# Nanobody mutants against a Megamonas funiformis glycosyltransferase

Target sequence: LYRKYKPLKETNEYILAIGRSNRDYDWLINEWSEINIKLYIISDEYKPVINIPNNVKIINNISGEEQYPYILGCKLLILPIKDSNICSGDTVLLTAMSFKKTVIITTPSTLAEMYIKDRINGLLVKKTHGELKKLVDMVEKENVNLGELARLSYKKNFSRFVMGKKVGKYIRIDI

Starting nanobody (both chains are numbered sequentially): QVQLQESGGGLVQPGGSLRLSCAASGTGAFRFVVGWYRQAPGKERELVASINRAGDTLYAESVEGRFTISRDNVKNTLYLQMNSLKPEDTAMYYCRDYLTNSWGQGTQVTVSS

Nothing here has been measured: all structures and all effects on binding are model predictions.

## Isoleucine 51 to leucine, leucine 58 to methionine

Both changes are in the binder's CDR2. Ile51 only grazes target Ile120, while Leu58 rests against target Ile120, Leu149 and Leu152.

The pair is a predicted loss for binding, so the starting design remains the incumbent, the best so far. The mutant has no reliable docked pose. Flexible methionine may fit that greasy patch less snugly than leucine, but either change could be responsible.

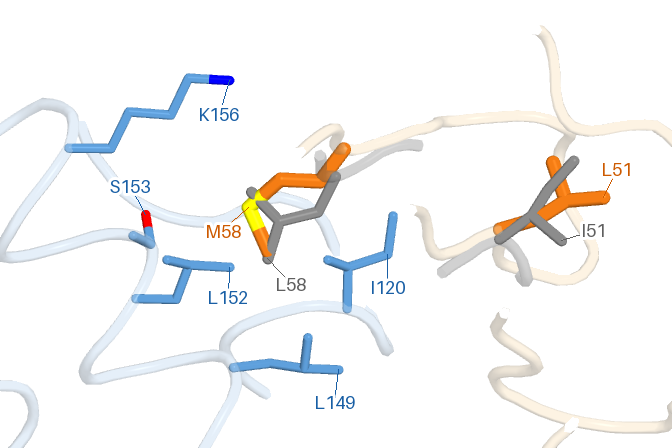
Leucine 58 to methionine and isoleucine 51 to leucine near target Ile120, Leu149 and Leu152, with old side chains gray, new ones orange and target residues blue. The close-ups each come from a single predicted structure, whose polar contacts are dashed; the description keeps to bonds found in a majority of the models.

## Phenylalanine 32 to leucine, tyrosine 98 to phenylalanine

The binder's Phe32, in CDR1, lies against target Arg119, Val144 and Leu146. Tyr98, in CDR3, leans on target Leu149.

The binder bearing both changes falls far short of the incumbent in the prediction. No dependable pose emerges. Leucine may fill less of the space the Phe32 ring occupies, though this mutant cannot separate that from losing the hydroxyl at 98.

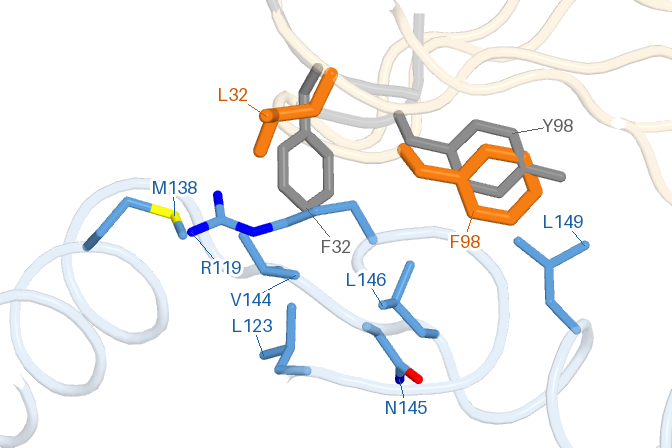
Phenylalanine 32 to leucine and tyrosine 98 to phenylalanine, with target Arg119, Val144, Leu146 and Leu149.

## Arginine 31 to glycine

Arg31, in the binder's CDR1, makes no lasting contact with the target.

The glycine variant should bind much less tightly than the incumbent. Its placement is uncertain, and no lost contact explains why. One possibility is that glycine loosens the loop that presents neighboring Phe32.

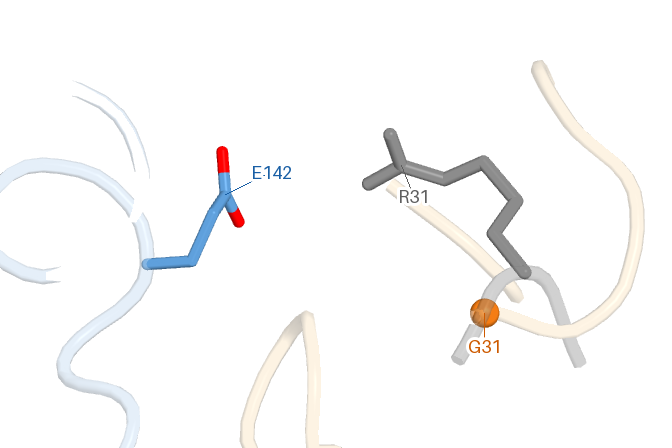
Arginine 31 to glycine, with target Glu142.

## Asparagine 52 to threonine

The binder's Asn52, in CDR2, hydrogen-bonds to the backbone of target Asp118 and sits against Arg119 and Ile120 in the same loop.

This mutant is classed as strongly affinity-reducing by the model. It finds no convincing pose. Threonine is polar too, but it is shorter and branches near the backbone, so it probably cannot reproduce the amide's hydrogen bond.

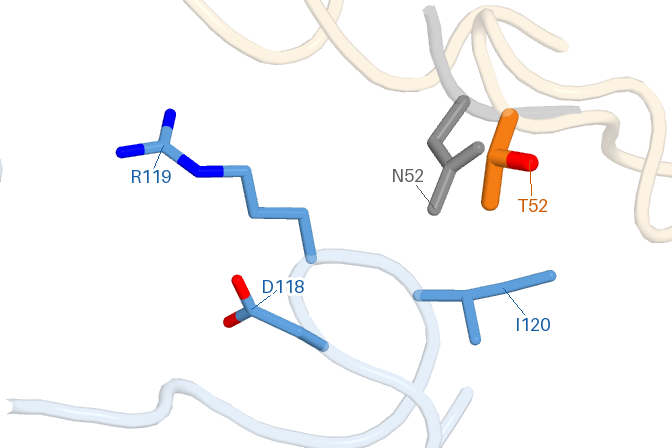
Asparagine 52 to threonine, with target Asp118, Arg119 and Ile120.

## Phenylalanine 32 to tyrosine

This change adds a hydroxyl to the binder ring that contacts target Arg119, Val144 and Leu146.

Predicted binding deteriorates sharply, and the mutant cannot be docked with confidence. The site is largely nonpolar, so the hydroxyl probably either lacks room or is buried without a hydrogen-bond partner.

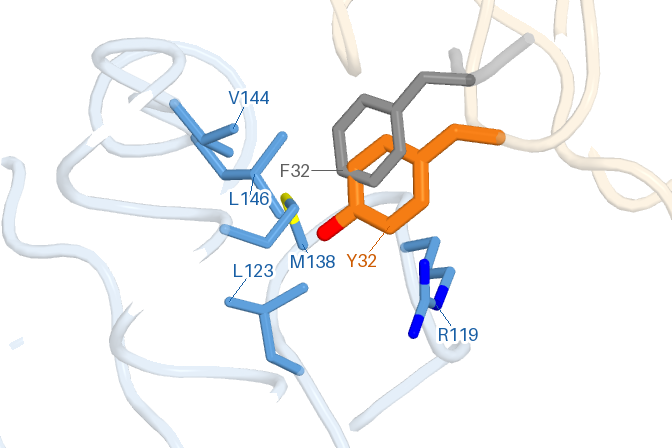
Phenylalanine 32 to tyrosine among target Arg119, Leu123, Met138, Val144 and Leu146.

## Tyrosine 98 to glutamate, leucine 99 to tyrosine

In the binder's CDR3, Tyr98 touches target Leu149 and Leu99 touches target Glu142.

Together the changes are a large predicted loss for binding, with no trustworthy pose. Glutamate puts a charge where a ring covered a leucine, on a target face that already carries acidic residues. That is a plausible cost, though the bulkier residue at 99 may contribute.

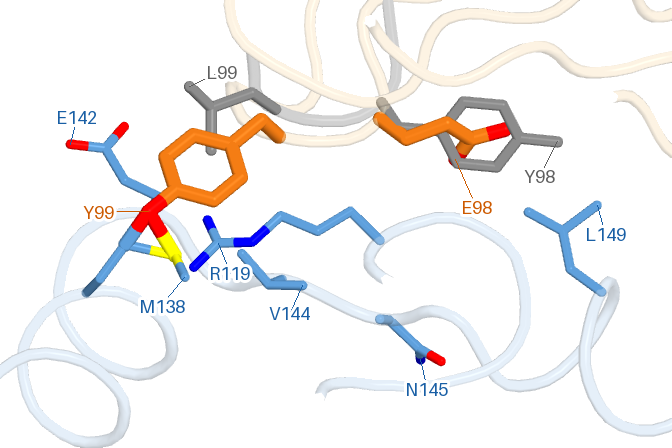
Leucine 99 to tyrosine and tyrosine 98 to glutamate, with target Met138, Glu142 and Leu149.

## Tyrosine 59 to glutamine, tyrosine 98 to phenylalanine

The binder's Tyr59, in CDR2, hydrogen-bonds through its backbone to target Lys156. Tyr98 contacts target Leu149.

The binder bearing this pair outperforms the incumbent in the model and replaces it, so both changes carry forward. Gln59 keeps the backbone bond, which needs no particular side chain, and Phe98 still meets Leu149. A plain ring may suit that leucine, but the contacts at these positions are unchanged and neither change can claim the gain alone.

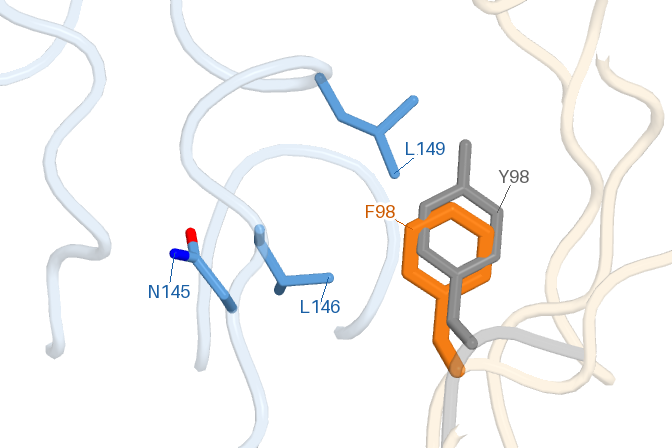
Tyrosine 98 to phenylalanine beside target Asn145, Leu146 and Leu149.

## Asparagine 52 to arginine, leucine 99 to phenylalanine

Binder Asn52 still bonds to the backbone of target Asp118, and Leu99 now rests on target Met138 as well as Glu142.

This variant should bind far more weakly than the incumbent. It has no settled pose. Arginine is much longer than asparagine and brings positive charge near target Lys117 and Arg119, which probably disrupts the fit. The ring at 99 could also crowd its neighbors.

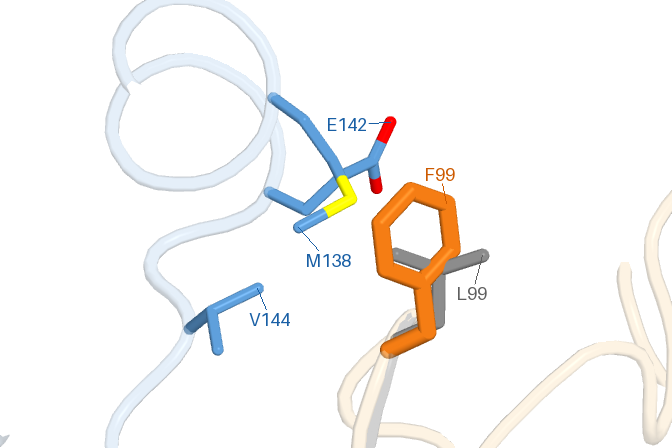
Leucine 99 to phenylalanine, laid onto the earlier design's pose, with target Met138, Glu142 and Val144.

## Phenylalanine 32 to tryptophan, asparagine 101 to arginine

In the incumbent, binder Phe32 nestles among target Arg119, Leu123, Met138, Val144 and Leu146. Asn101, in CDR3, has no steady partner.

The prediction classes this mutant as strongly affinity-reducing and gives no reliable pose. If a hydroxyl is already too much at 32, an indole may well be too large, although Arg101 is not tested separately.

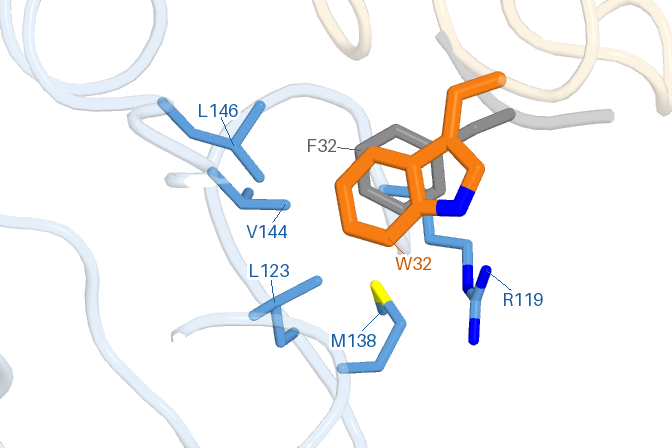
Phenylalanine 32 to tryptophan among target Arg119, Leu123, Met138, Val144 and Leu146.

## Asparagine 52 to lysine, leucine 58 to glycine

Binder Asn52 holds the target's Asp118 backbone, while Leu58 covers target Ile120, Leu149, Leu152 and Ser153.

Modelled binding deteriorates badly, and the docking becomes uncertain. Lysine gives up the short amide, and glycine removes the side chain bridging a target loop and helix. Either could be enough.

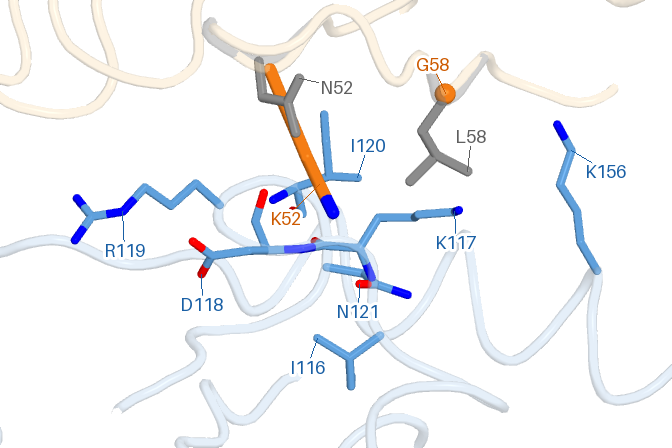
Leucine 58 to glycine and asparagine 52 to lysine, laid onto the earlier design's pose, with target Lys117, Asp118, Arg119, Ile120 and Lys156.

## Phenylalanine 98 to tyrosine, asparagine 101 to leucine

Binder Phe98 sits on target Leu149, and Asn101 makes no consistent contact.

The pair is a predicted loss for binding. Tyr98 still touches Leu149, and Leu101 picks up target Asn143, so the contacts do not account for the drop. The restored hydroxyl or a greasy leucine beside a polar residue might be the cost. An added contact is not necessarily a useful one.

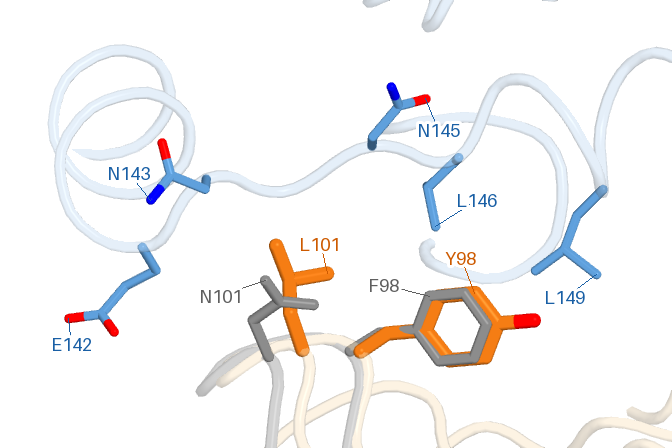
Phenylalanine 98 to tyrosine and asparagine 101 to leucine, with target Glu142, Asn143 and Leu149.

## Phenylalanine 32 to tyrosine, leucine 58 to valine

Binder Phe32 occupies the site around target Val144 and Leu146, and Leu58 spans target Ile120, Leu149, Leu152 and Ser153.

The binder bearing both is predicted to underperform the incumbent by a wide margin, without a credible pose. Tyr32 was already damaging alone, so this says little about valine, whose shorter reach may add to the problem.

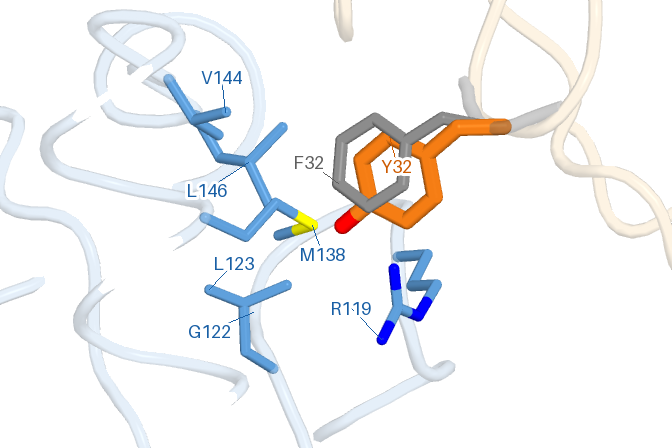
Phenylalanine 32 to tyrosine, laid onto the earlier design's pose, with target Arg119, Leu123, Met138, Val144 and Leu146.

## Arginine 31 to lysine, arginine 53 to tyrosine

Neither binder arginine, 31 in CDR1 or 53 in CDR2, touches the target consistently.

This variant should bind more tightly than the incumbent, and it takes over with both changes. Neither new residue makes a steady contact, so the reason is unclear. Indirect effects on loop shape are possible, as is less repulsion from target Lys117 and Arg119 once the charge at 53 is gone.

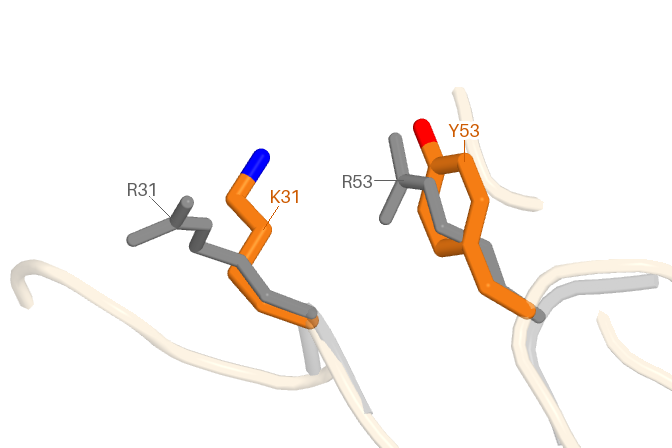
Arginine 31 to lysine and arginine 53 to tyrosine, with no target residue close enough to draw.

## Lysine 31 to leucine, aspartate 56 to serine

Binder Lys31 has no stable partner, and Asp56, in CDR2, just brushes target Lys117 and Ile120.

The computed classification for this mutant is strongly affinity-reducing, and no dependable pose is found. Asp56 may offer a useful attraction to Lys117 despite the light contact. Alternatively, position 31 may favor a basic residue, which would fit the results with glycine and lysine.

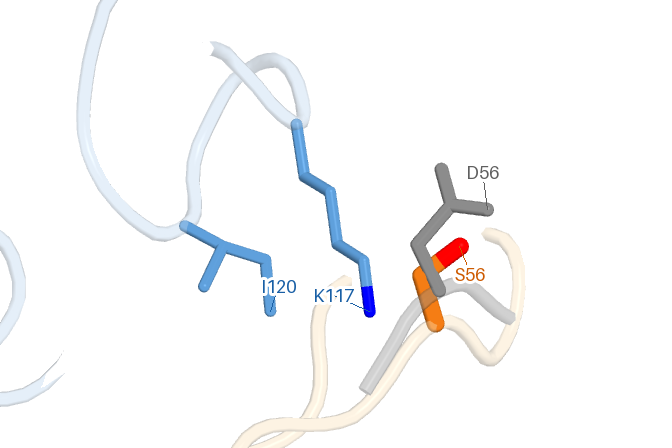
Aspartate 56 to serine near target Lys117 and Ile120.

## Serine 50 to glycine

The binder's Ser50, in CDR2, presses against target Leu149.

Predicted binding improves greatly, and this mutant becomes the incumbent. Gly50 itself only skims target Ile120 and Leu149, but other binder residues gain contacts: Val33 with target Arg119 and Leu146, and framework Leu47 with target Glu148. Removing a polar side chain from a hydrophobic patch probably lets the two surfaces settle closer.

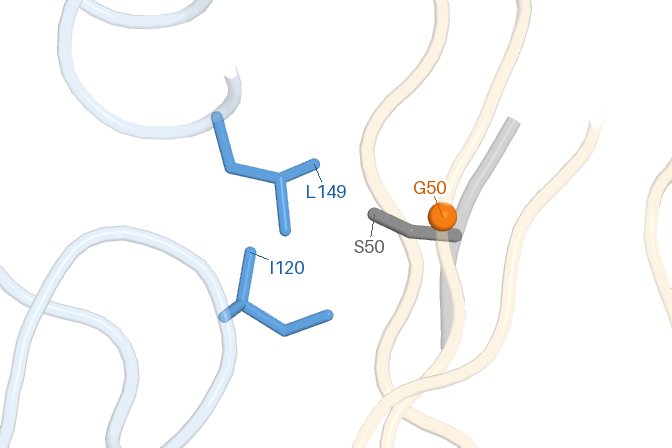
Serine 50 to glycine beside target Ile120 and Leu149.

## Lysine 31 to leucine, glycine 50 to serine

Binder Lys31 still lacks a regular contact, and Gly50 lies lightly against target Ile120 and Leu149.

The pair is a large predicted loss for binding. Leu31 finds no steady partner, and Ser50 presses on Leu149 again. Binder Val33 loses target Leu146, while Tyr37 and Leu47 lose their packing against target Glu148. This partial reversal supports the idea that serine props the surfaces apart, though Leu31 may share the blame.

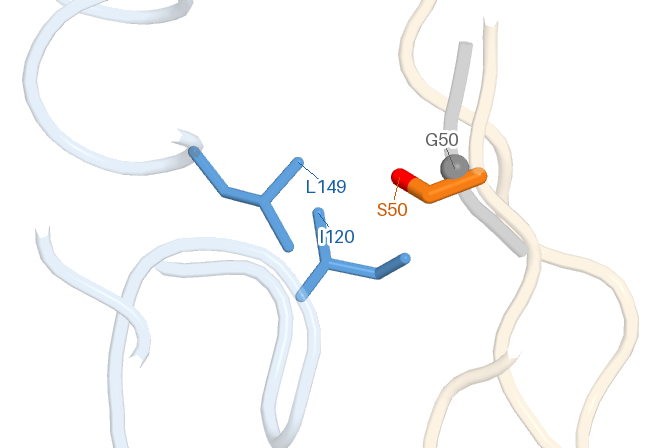
Glycine 50 to serine beside target Ile120 and Leu149.

## Glutamine 59 to serine, phenylalanine 98 to tyrosine

Binder Gln59 bonds through its backbone to target Lys156, and Phe98 contacts target Leu149.

The binder bearing these changes performs about like the incumbent in the prediction, and the incumbent stays. Ser59 keeps the backbone bond and Tyr98 keeps the leucine contact. Both positions seem tolerant, unless the two effects cancel, so any advantage of phenylalanine over tyrosine at 98 remains uncertain.

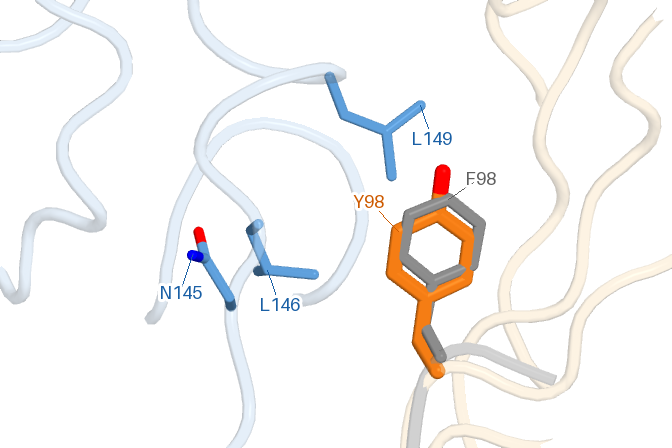
Phenylalanine 98 to tyrosine beside target Asn145, Leu146 and Leu149.

## The best design

The best design overall is the serine 50 to glycine mutant, which also carries Lys31, Tyr53, Gln59 and Phe98. It is predicted to bind far better than the starting nanobody, with a confidently modelled interface.

Final sequence: QVQLQESGGGLVQPGGSLRLSCAASGTGAFKFVVGWYRQAPGKERELVAGINYAGDTLQAESVEGRFTISRDNVKNTLYLQMNSLKPEDTAMYYCRDFLTNSWGQGTQVTVSS

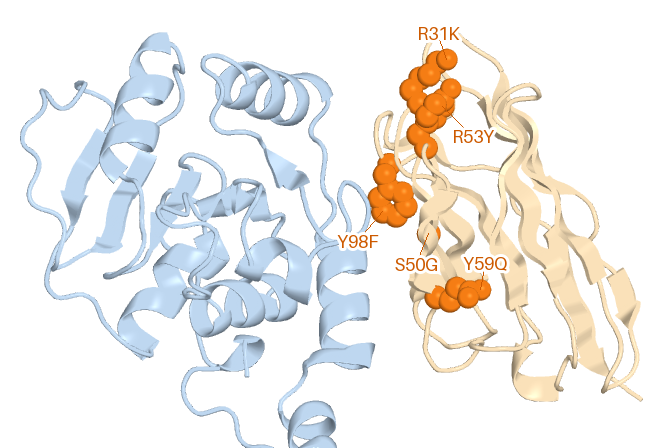
The whole final complex, with the target pale blue, the binder pale orange and side chains that differ from the start as orange spheres.

## What this target wants from a binder

The predictions favor close hydrophobic packing. Binder Phe32 fills the site formed by target Arg119, Leu123, Met138, Val144 and Leu146, with Val33 alongside. Binder Leu47, Leu58 and an aromatic ring at 98 cover target Leu149, with the two leucines also reaching Leu152. Glycine at 50 appears to make room for this fit.

Among polar contacts, the predictions favor binder Asn52 bonding to the backbone of target Asp118. Binder Tyr37 hydrogen-bonds to target Glu148, Arg96 forms a salt bridge with it, and Glu64 pairs with target Lys156, though these three were never varied. Position 59 bonds through its backbone and seems to accept several side chains.

The models argue against tyrosine at binder position 32, threonine at 52, serine at 50 and glycine at 31, where a basic residue looks safest. Other replacements at 32 and 52, any tried at 56, 58 or 99, and glutamate at 98 fared poorly only alongside a second change, so the case against each is weaker.